Side-chain swaps in an antibody Fv directed at Hepatospora eriocheir RL22

The surface of RL22 that this antibody Fv covers is a patchwork of short helical stretches, loops and a piece of strand. It mixes exposed aliphatic and aromatic side chains with acidic and basic ones. All structures here are models, and every effect on binding is a computed judgment of a predicted interface rather than a measurement.

Target sequence: MSNSEVLNQNDERTFTVNFKNQVEDGLITSQSLIDFLKDKVKIRNRKEVAMNEIAYVDNETGINIVTKRENLHKQNLKKYLQRFLKTKGYGQFCRVSGDGSDLIEFQYRNVQQEETNEQ

Starting design: VH: QVQLVQSGGEVKKPGASVKVSCKASGYNFTKSNISWVRQAPGQGLEWMGWILTDDGSAKYAQKVQGRVSMTIDTHTSTANMELRSLRSDDTAVYYCAKHDIYEFLGFRNGVSEVWGQGTTVTVSS VL: DVVMTQSPLSLPVTLGQPASISCRSSQSLVNSNGNRKLSWFQQRPGQSPRRLIYKGSNRDSGVPDRFSGSGSGTDFTLKISRVEAEDVGVYYCMQTPQGPRTFGGGTKVEIK

Predicted complex (target, then binder):
Amino acid sequence: MSNSEVLNQNDERTFTVNFKNQVEDGLITSQSLIDFLKDKVKIRNRKEVAMNEIAYVDNETGINIVTKRENLHKQNLKKYLQRFLKTKGYGQFCRVSGDGSDLIEFQYRNVQQEETNEQ
Amino acid sequence: QVQLVQSGGEVKKPGASVKVSCKASGYNFTKSNISWVRQAPGQGLEWMGWILTDDGSAKYAQKVQGRVSMTIDTHTSTANMELRSLRSDDTAVYYCAKHDIYEFLGFRNGVSEVWGQGTTVTVSS
Amino acid sequence: DVVMTQSPLSLPVTLGQPASISCRSSQSLVNSNGNRKLSWFQQRPGQSPRRLIYKGSNRDSGVPDRFSGSGSGTDFTLKISRVEAEDVGVYYCMQTPQGPRTFGGGTKVEIK
Repeated sequence: MSNSEVLNQNDERTFTVNFKNQVEDGLITSQSLIDFLKDKVKIRNRKEVAMNEIAYVDNETGINIVTKRENLHKQNLKKYLQRFLKTKGYGQFCRVSGDGSDLIEFQYRNVQQEETNEQ
Repeated sequence: QVQLVQSGGEVKKPGASVKVSCKASGYNFTKSNISWVRQAPGQGLEWMGWILTDDGSAKYAQKVQGRVSMTIDTHTSTANMELRSLRSDDTAVYYCAKHDIYEFLGFRNGVSEVWGQGTTVTVSS
Repeated sequence: DVVMTQSPLSLPVTLGQPASISCRSSQSLVNSNGNRKLSWFQQRPGQSPRRLIYKGSNRDSGVPDRFSGSGSGTDFTLKISRVEAEDVGVYYCMQTPQGPRTFGGGTKVEIK
């Protein structure tokens, strides 16, 4: 218990993926994304390891992803999320945005005013 | 061309369940969003929920949460809505409607929203 | 849930005269990119609803140009410039961007 608590404090990372607008607009459910990530995300090329070591938590307007820092880096998570959007057919309309923190958002593209700082 | 054909009307007793089907044709069923809307006699439209036809995930209106289940069958291009524990105030015409998500996203304009013909459900003793 | 309030509930009109229907939402229906997430529907007697206007002001295919939508924020209007006999029915506004879709209570248009 105490060793687990120390490892969780120093070794654990929580990502927040926010897509409130897309849930409200009937484009995405949190369950759809969770199912996709459970099916696709691997640790050390093993899906079984990822299923045991990554927790996905539905928060109505998005999800939280909890795992050890070594298991999942932000860049890799963004790639999975971009793949999810492409699989849904939304790649031209939605982008994955981040600010260098553990917060990631899905954002609509503006066809007339494409945001240059969205990566 | 694009068409939603619903199952026939039903008479049910309070406490029973009803299942309304909505068969789609003329478009790619798994790339859409199906909404369910009901209309009590002499009343307005009430949205019940929607289902994503690619993965079967759904969201329900709060008023019917816990009593409604929406499902899809991709082999028959059919959406189903089941309403359980029926009450007399569930008497209504039930509609399914196809919603084009790409029009909402700004990718397409003027793609018709298509509604089924309606299914009358009467709940009486 | 976003509450949609329509007025009037009943709108008797003389043929050839204009008609105006108001819809008010409990929250803004305009998202950050300016899209208005409001549609107008017509339901003729005995028929399924038919969409007339989407995104606040865009007419659906096959909808006559006597129908127009306007408004922004929380206040929206459907106008019929010259009412025809075929326009009899109930008109509904519907919001799409704020949780579950919700409809206004309807406005019954009838010929005096």

Numbering runs sequentially along each chain and follows no antibody scheme. Binder residues are marked VH or VL, and unmarked residues belong to the target. At the start, CDR-H2 lies over Gly26 to Thr29 and reaches Ser32 and Lys88, CDR-H3 covers Leu27, Phe93 and Tyr108, and VL Lys37 pairs with Asp25. Each trial is made on, and compared with, the best design so far.

The first trial, VH L52W, is strongly disfavored by the calculation. VH Leu52 packs against Leu27 and Ile28, but with tryptophan there the model cannot place the Fv reliably. The indole is probably too bulky for this spot, and the leucine stays.

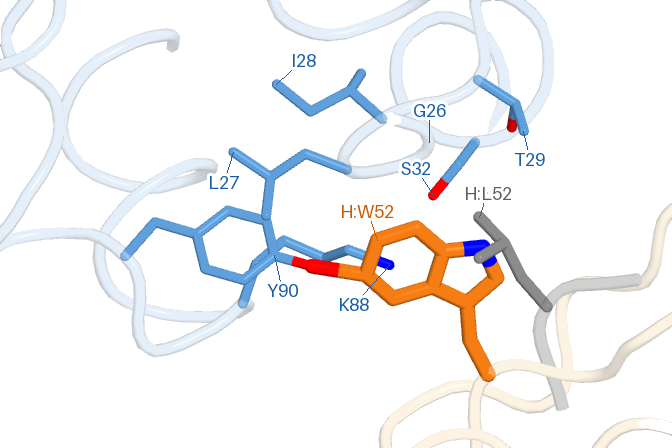
VH L52W beside Leu27, Ile28 and Thr29, with the old side chain in gray, the new one in orange and target residues in blue. These views use one predicted model apiece and draw its polar contacts as dashes; the text goes by what most predictions agree on, which may be fewer bonds.

Trial 2 combines VH I101L with VL P97V and is strongly favored, so both swaps are carried forward. VH Leu101 rests on Leu27 as the isoleucine did. In CDR-L3, VL Pro97 only grazed Glu24 and Asp25, whereas the valine makes a backbone hydrogen bond to Lys20. VL Gln98 also bonds to Lys20, and the backbone of VL Gly99 to Glu24. Removing the proline ring may let the loop settle against this helix, although the two swaps are not tested apart.

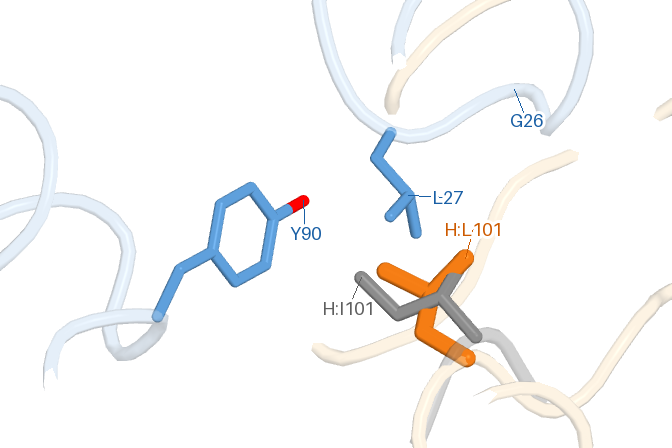
VH I101L with Gly26, Leu27 and Tyr90.

VH Y102E and VL N33Y, in trial 3, leave the calculation about where it was and are not kept. The glutamate gives up the packing of VH Tyr102 on Phe93. The new VL tyrosine, replacing an asparagine that was hardly in contact, packs on Asn21 and Tyr108 and hydrogen-bonds to the Tyr108 backbone. Gain and loss may cancel, or neither may matter much.

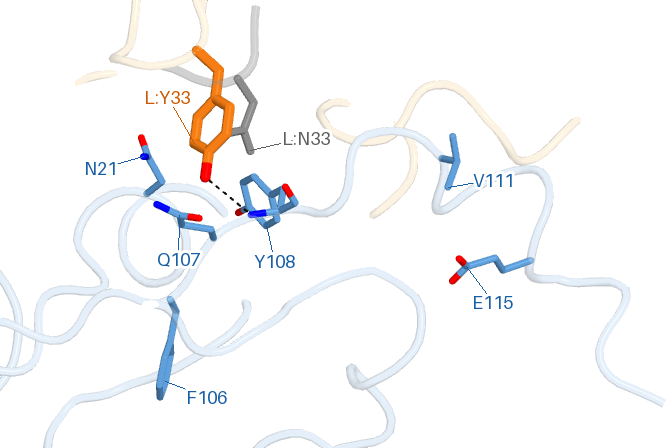
VL N33Y near Asn21, Tyr108 and Val111.

In trial 4 the calculation favors VH H99R, which joins the best design so far. The histidine had no lasting contact with the target, while the arginine hydrogen-bonds to the backbone of Asp25. Its length and positive charge plausibly suit this acidic stretch, and the gain comes even though VH Leu105 slips off Tyr108.

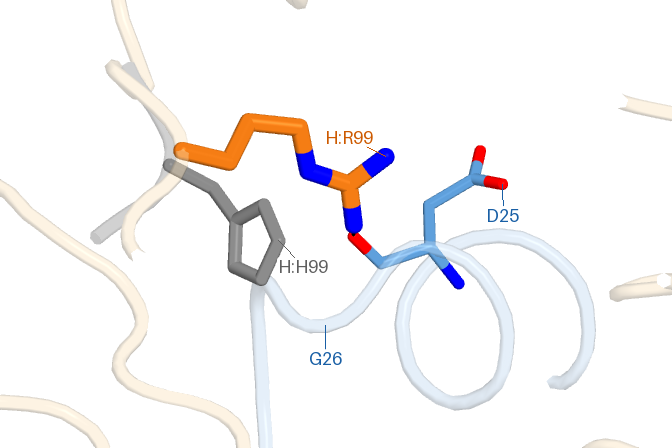
VH H99R with Asp25 and Gly26.

Trial 5, VH L52N, is heavily disfavored. Asparagine only brushes Leu27 and Lys88, losing the leucine's packing, and VH Ser57 drops its hydrogen bond to Ser32. New CDR-H3 packing on Tyr90 and Tyr108 does not compensate. Together with the tryptophan result, this suggests that the site needs a nonpolar side chain of moderate size.

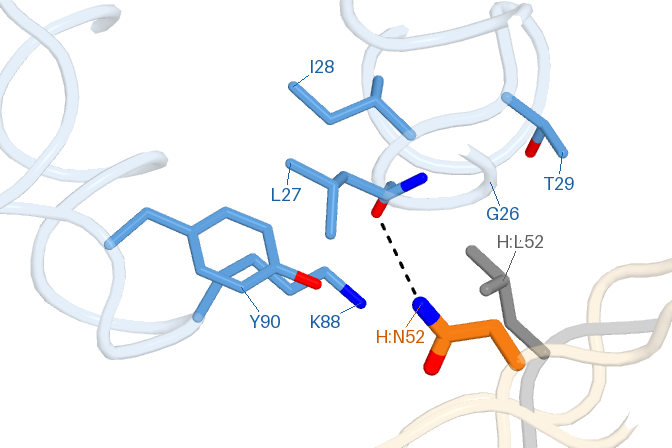
VH L52N near Leu27, Ile28 and Lys88.

The calculation is indifferent to trial 6, which pairs VH F104Y with VL N33Y, and neither is kept. The added hydroxyl at VH 104 hydrogen-bonds to Asp25, but the ring no longer packs on Leu27. VL Tyr33 trades the asparagine's bond to Asn21 for packing on Asn21, Tyr108 and Val111 and a bond to the Tyr108 backbone. Once again, the broader contact of this tyrosine comes with no overall gain.

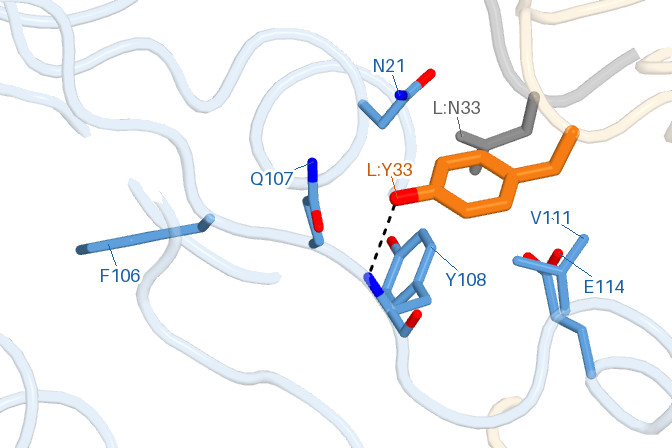
VL N33Y with Asn21, Tyr108 and Val111.

VH D55Y, the swap in trial 7, is disfavored by a wide margin. VH Asp55 hydrogen-bonds to Ser32 and forms a salt bridge with Lys88, while the tyrosine merely skims Phe36 and Lys88. Bonds from VH Ser57, VL Asn33 and VL Gln98 also disappear. A neutral ring seems a poor substitute for a carboxylate that serves both a hydroxyl and a lysine.

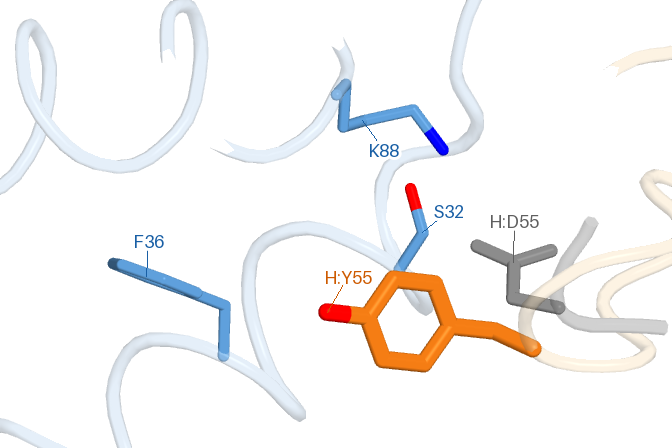
VH D55Y among Ser32, Phe36 and Lys88.

Trial 8 brings together VH N33K, VH D54Y, VH A58L and VL R101A, and the calculation strongly disfavors the set. No dependable pose emerges. Beforehand, VH Asn33 bonded to the Gly26 backbone, VH Asp54 paired with Lys88, VL Arg101 bonded to the Glu24 backbone, and VH Ala58 scarcely met Thr29. Disturbing several polar anchors at once probably explains the result, but no single swap can be blamed.

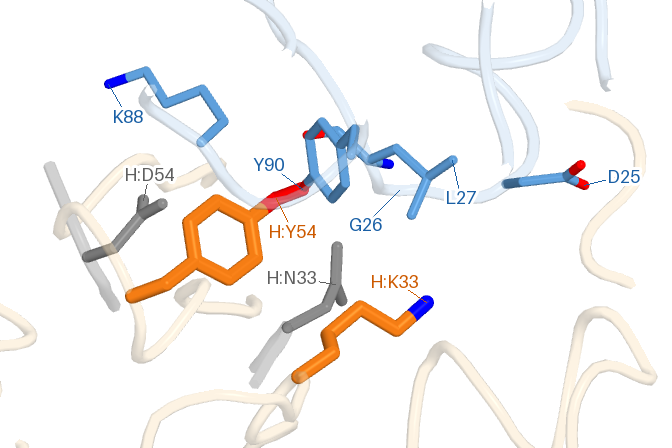
VH D54Y and VH N33K near Gly26, Leu27 and Lys88.

In trial 9, VH D55E, VH F107H, VL S32G and VL Q98I are together sharply disfavored. The glutamate keeps the links to Ser32 and Lys88, as expected of another carboxylate, although neighboring VH Ser57 loses its bond to Ser32. The other swaps remove the packing of VH Phe107 on Phe93 and the hydrogen bonds from VL Ser32 to Asn21 and VL Gln98 to Lys20. These scattered losses may add up, so glutamate itself cannot be judged here.

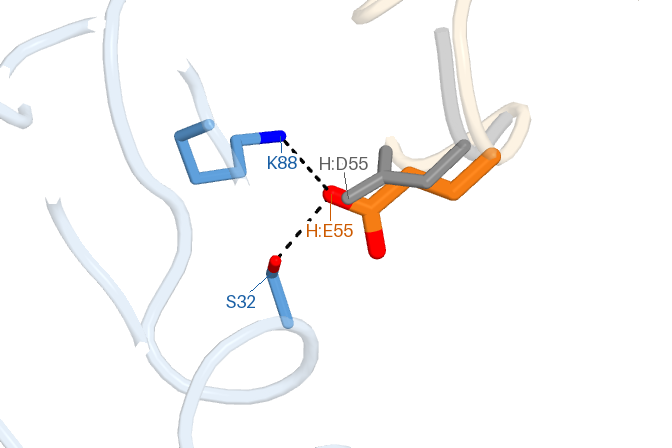
VH D55E with Ser32 and Lys88.

Trial 10 makes VH N33T, VH L101I, VH G106R and VL N33D, a combination that is favored and becomes the best design so far. The threonine keeps the bond to the Gly26 backbone and adds packing on that residue. The restored VH Ile101 reaches Tyr90 as well as Leu27. VH Arg106 only grazes Phe93 and Val111, and VL Asp33 gives up the bond to Asn21. Elsewhere, VH Lys31 gains a bond to the Lys88 backbone and VL Asn31 one to Asn21, while VH Phe107, VL Ser32 and VL Gln98 lose contacts. The credit belongs to the group.

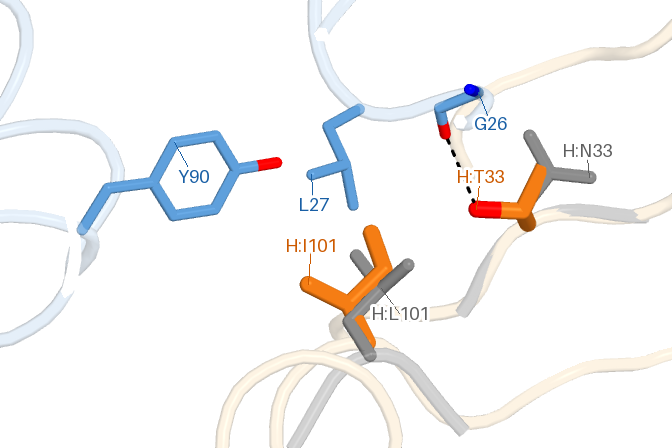
VH L101I and VH N33T with Gly26, Leu27 and Tyr90.

The calculation strongly disfavors trial 11, made up of VH D55K, VH F104L, VH R108I and VL R101S. The pose shifts, and none of the new side chains holds a steady contact. Gone are the links of VH Asp55 to Ser32 and Lys88, the packing of VH Phe104 on Asp25 and Leu27 and of VH Arg108 on Tyr108, and the bond from VL Arg101 to the Glu24 backbone. Repulsion may contribute, since a lysine replaces a partner of Lys88 and VL Asp33 ends up near Asp25.

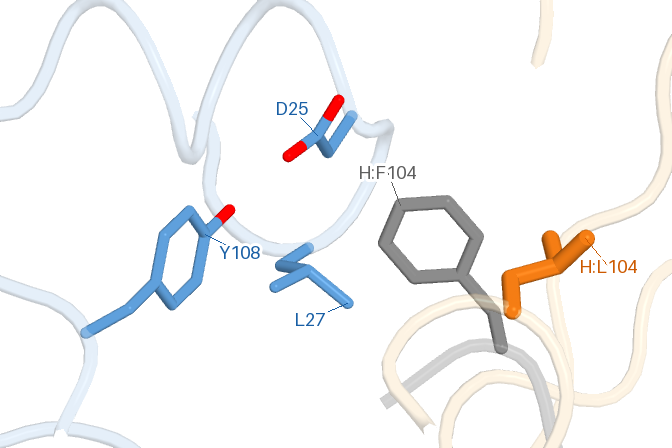
VH F104L near Asp25, Leu27 and Tyr108.

Trial 12, VH R106V, is disfavored. The arginine had only glancing contact with Phe93 and Val111, and the valine has as little with Glu115, so direct contacts do not explain the result. Farther away, VH Lys31 loses its bond to Lys88, VH Thr33 its packing on Gly26 and VH Leu105 its packing on Tyr90, while VH Leu52 and VH Phe104 gain packing. The arginine may help indirectly, through the shape of CDR-H3.

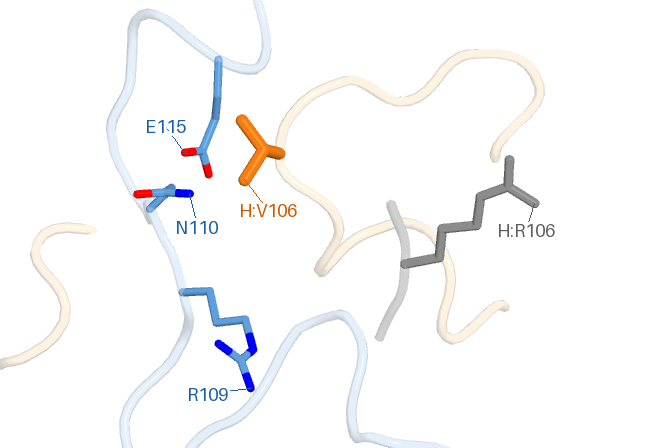
VH R106V near Arg109, Asn110 and Glu115, with the old binder laid onto the new pose.

With VH R108V in trial 13, the calculation again disfavors the change. VH Arg108 lies against Tyr108, as a long side chain with a flat, charged tip readily does on an aromatic ring, and valine is apparently too short to follow. The same distant contacts are lost and gained as in trial 12, which suggests that both arginines support one arrangement of the loop.

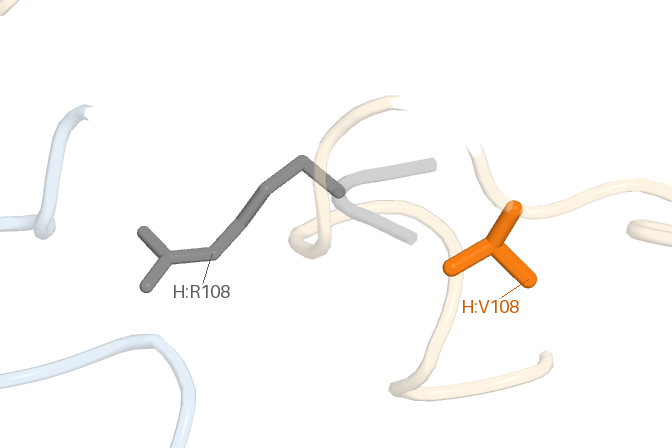
VH R108V, with the old binder laid onto the new pose and no target residue close enough to draw.

Trial 14, VH T33N, is neither favored nor disfavored, and the threonine stays. Asparagine keeps the hydrogen bond to the Gly26 backbone and loses only the packing. That packing therefore seems dispensable, and the threonine is unlikely to account for the gain in trial 10.

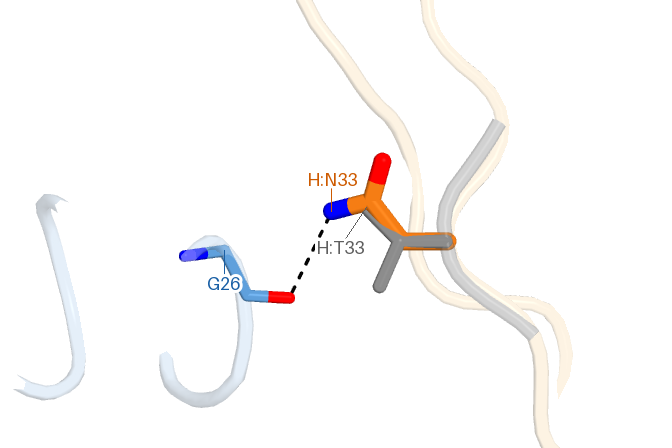
VH T33N beside Gly26.

VH W50Q, VH I101Y, VH L105I and VL N31S make up trial 15, which is heavily disfavored. Glutamine hardly reaches the surface that VH Trp50 covered across Val23, Gly26 and Thr29. In a shifted pose, VH Tyr101 and VH Ile105 pack only on Phe93, abandoning Leu27, Tyr90 and Tyr108, and the serine loses the bond from VL Asn31 to Asn21. The loss of so much nonpolar cover is a likely cause, though the swaps cannot be separated.

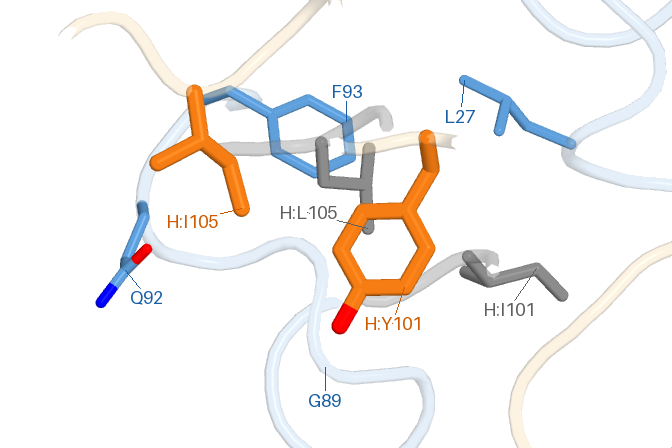
VH L105I and VH I101Y near Leu27 and Phe93, with the old binder laid onto the new pose.

In trial 16, VL G99S makes no clear difference to the calculation and is not kept. Serine preserves the glycine's backbone hydrogen bond to Glu24 and adds one from its side chain. The extra bond may be worth little because water can satisfy the same groups.

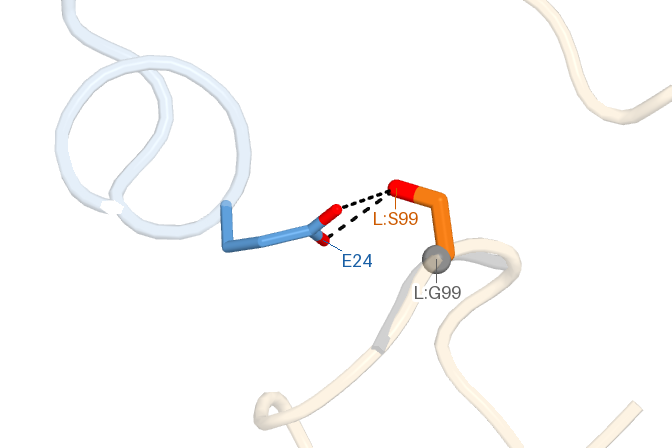
VL G99S with Glu24.

The best design overall is the one from trial 10, which the calculation strongly favors over the start and models with a confident interface. It carries VH N33T, VH H99R, VH G106R, VL N33D and VL P97V, with VH Ile101 back as it began.

Final design: VH: QVQLVQSGGEVKKPGASVKVSCKASGYNFTKSTISWVRQAPGQGLEWMGWILTDDGSAKYAQKVQGRVSMTIDTHTSTANMELRSLRSDDTAVYYCAKRDIYEFLRFRNGVSEVWGQGTTVTVSS VL: DVVMTQSPLSLPVTLGQPASISCRSSQSLVNSDGNRKLSWFQQRPGQSPRRLIYKGSNRDSGVPDRFSGSGSGTDFTLKISRVEAEDVGVYYCMQTVQGPRTFGGGTKVEIK

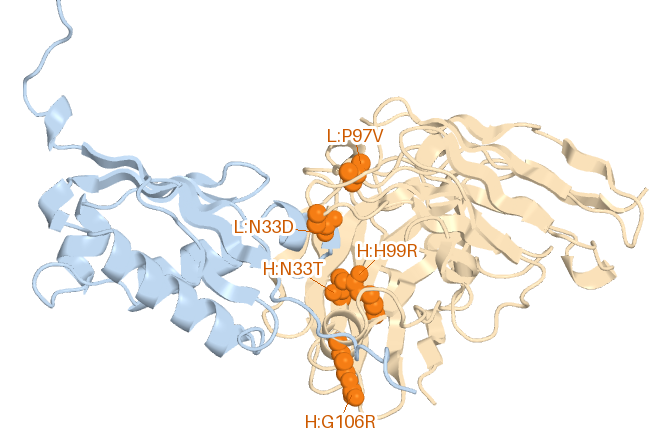
The final complex, with the target in pale blue, the binder in pale orange and side chains that differ from the start as orange spheres.

The predictions favor a binder with nonpolar cover over Leu27 and the nearby aromatic residues, bordered by polar anchors. Leucine at VH 52 has the clearest support, while VH Trp50, Ile101, Phe104 and Leu105 supply further packing but were changed only alongside other swaps. Lys88 is best met by acidic side chains at VH 54 and 55, the latter also serving Ser32. The Glu24 to Gly26 backbone takes hydrogen bonds from arginines at VH 99 and VL 101 and from threonine or asparagine at VH 33, while VL Lys37 pairs with Asp25. Arginine is preferred to valine at VH 106 and 108, and valine at VL 97 accompanies a closer fit of CDR-L3 against Lys20 and Glu24. The predictions argue against a bulky or polar residue at VH 52, against removing the acid at VH 55, and against stripping several anchors at once. Extra contacts at VL 33 or VL 99 bring no evident gain in predicted binding.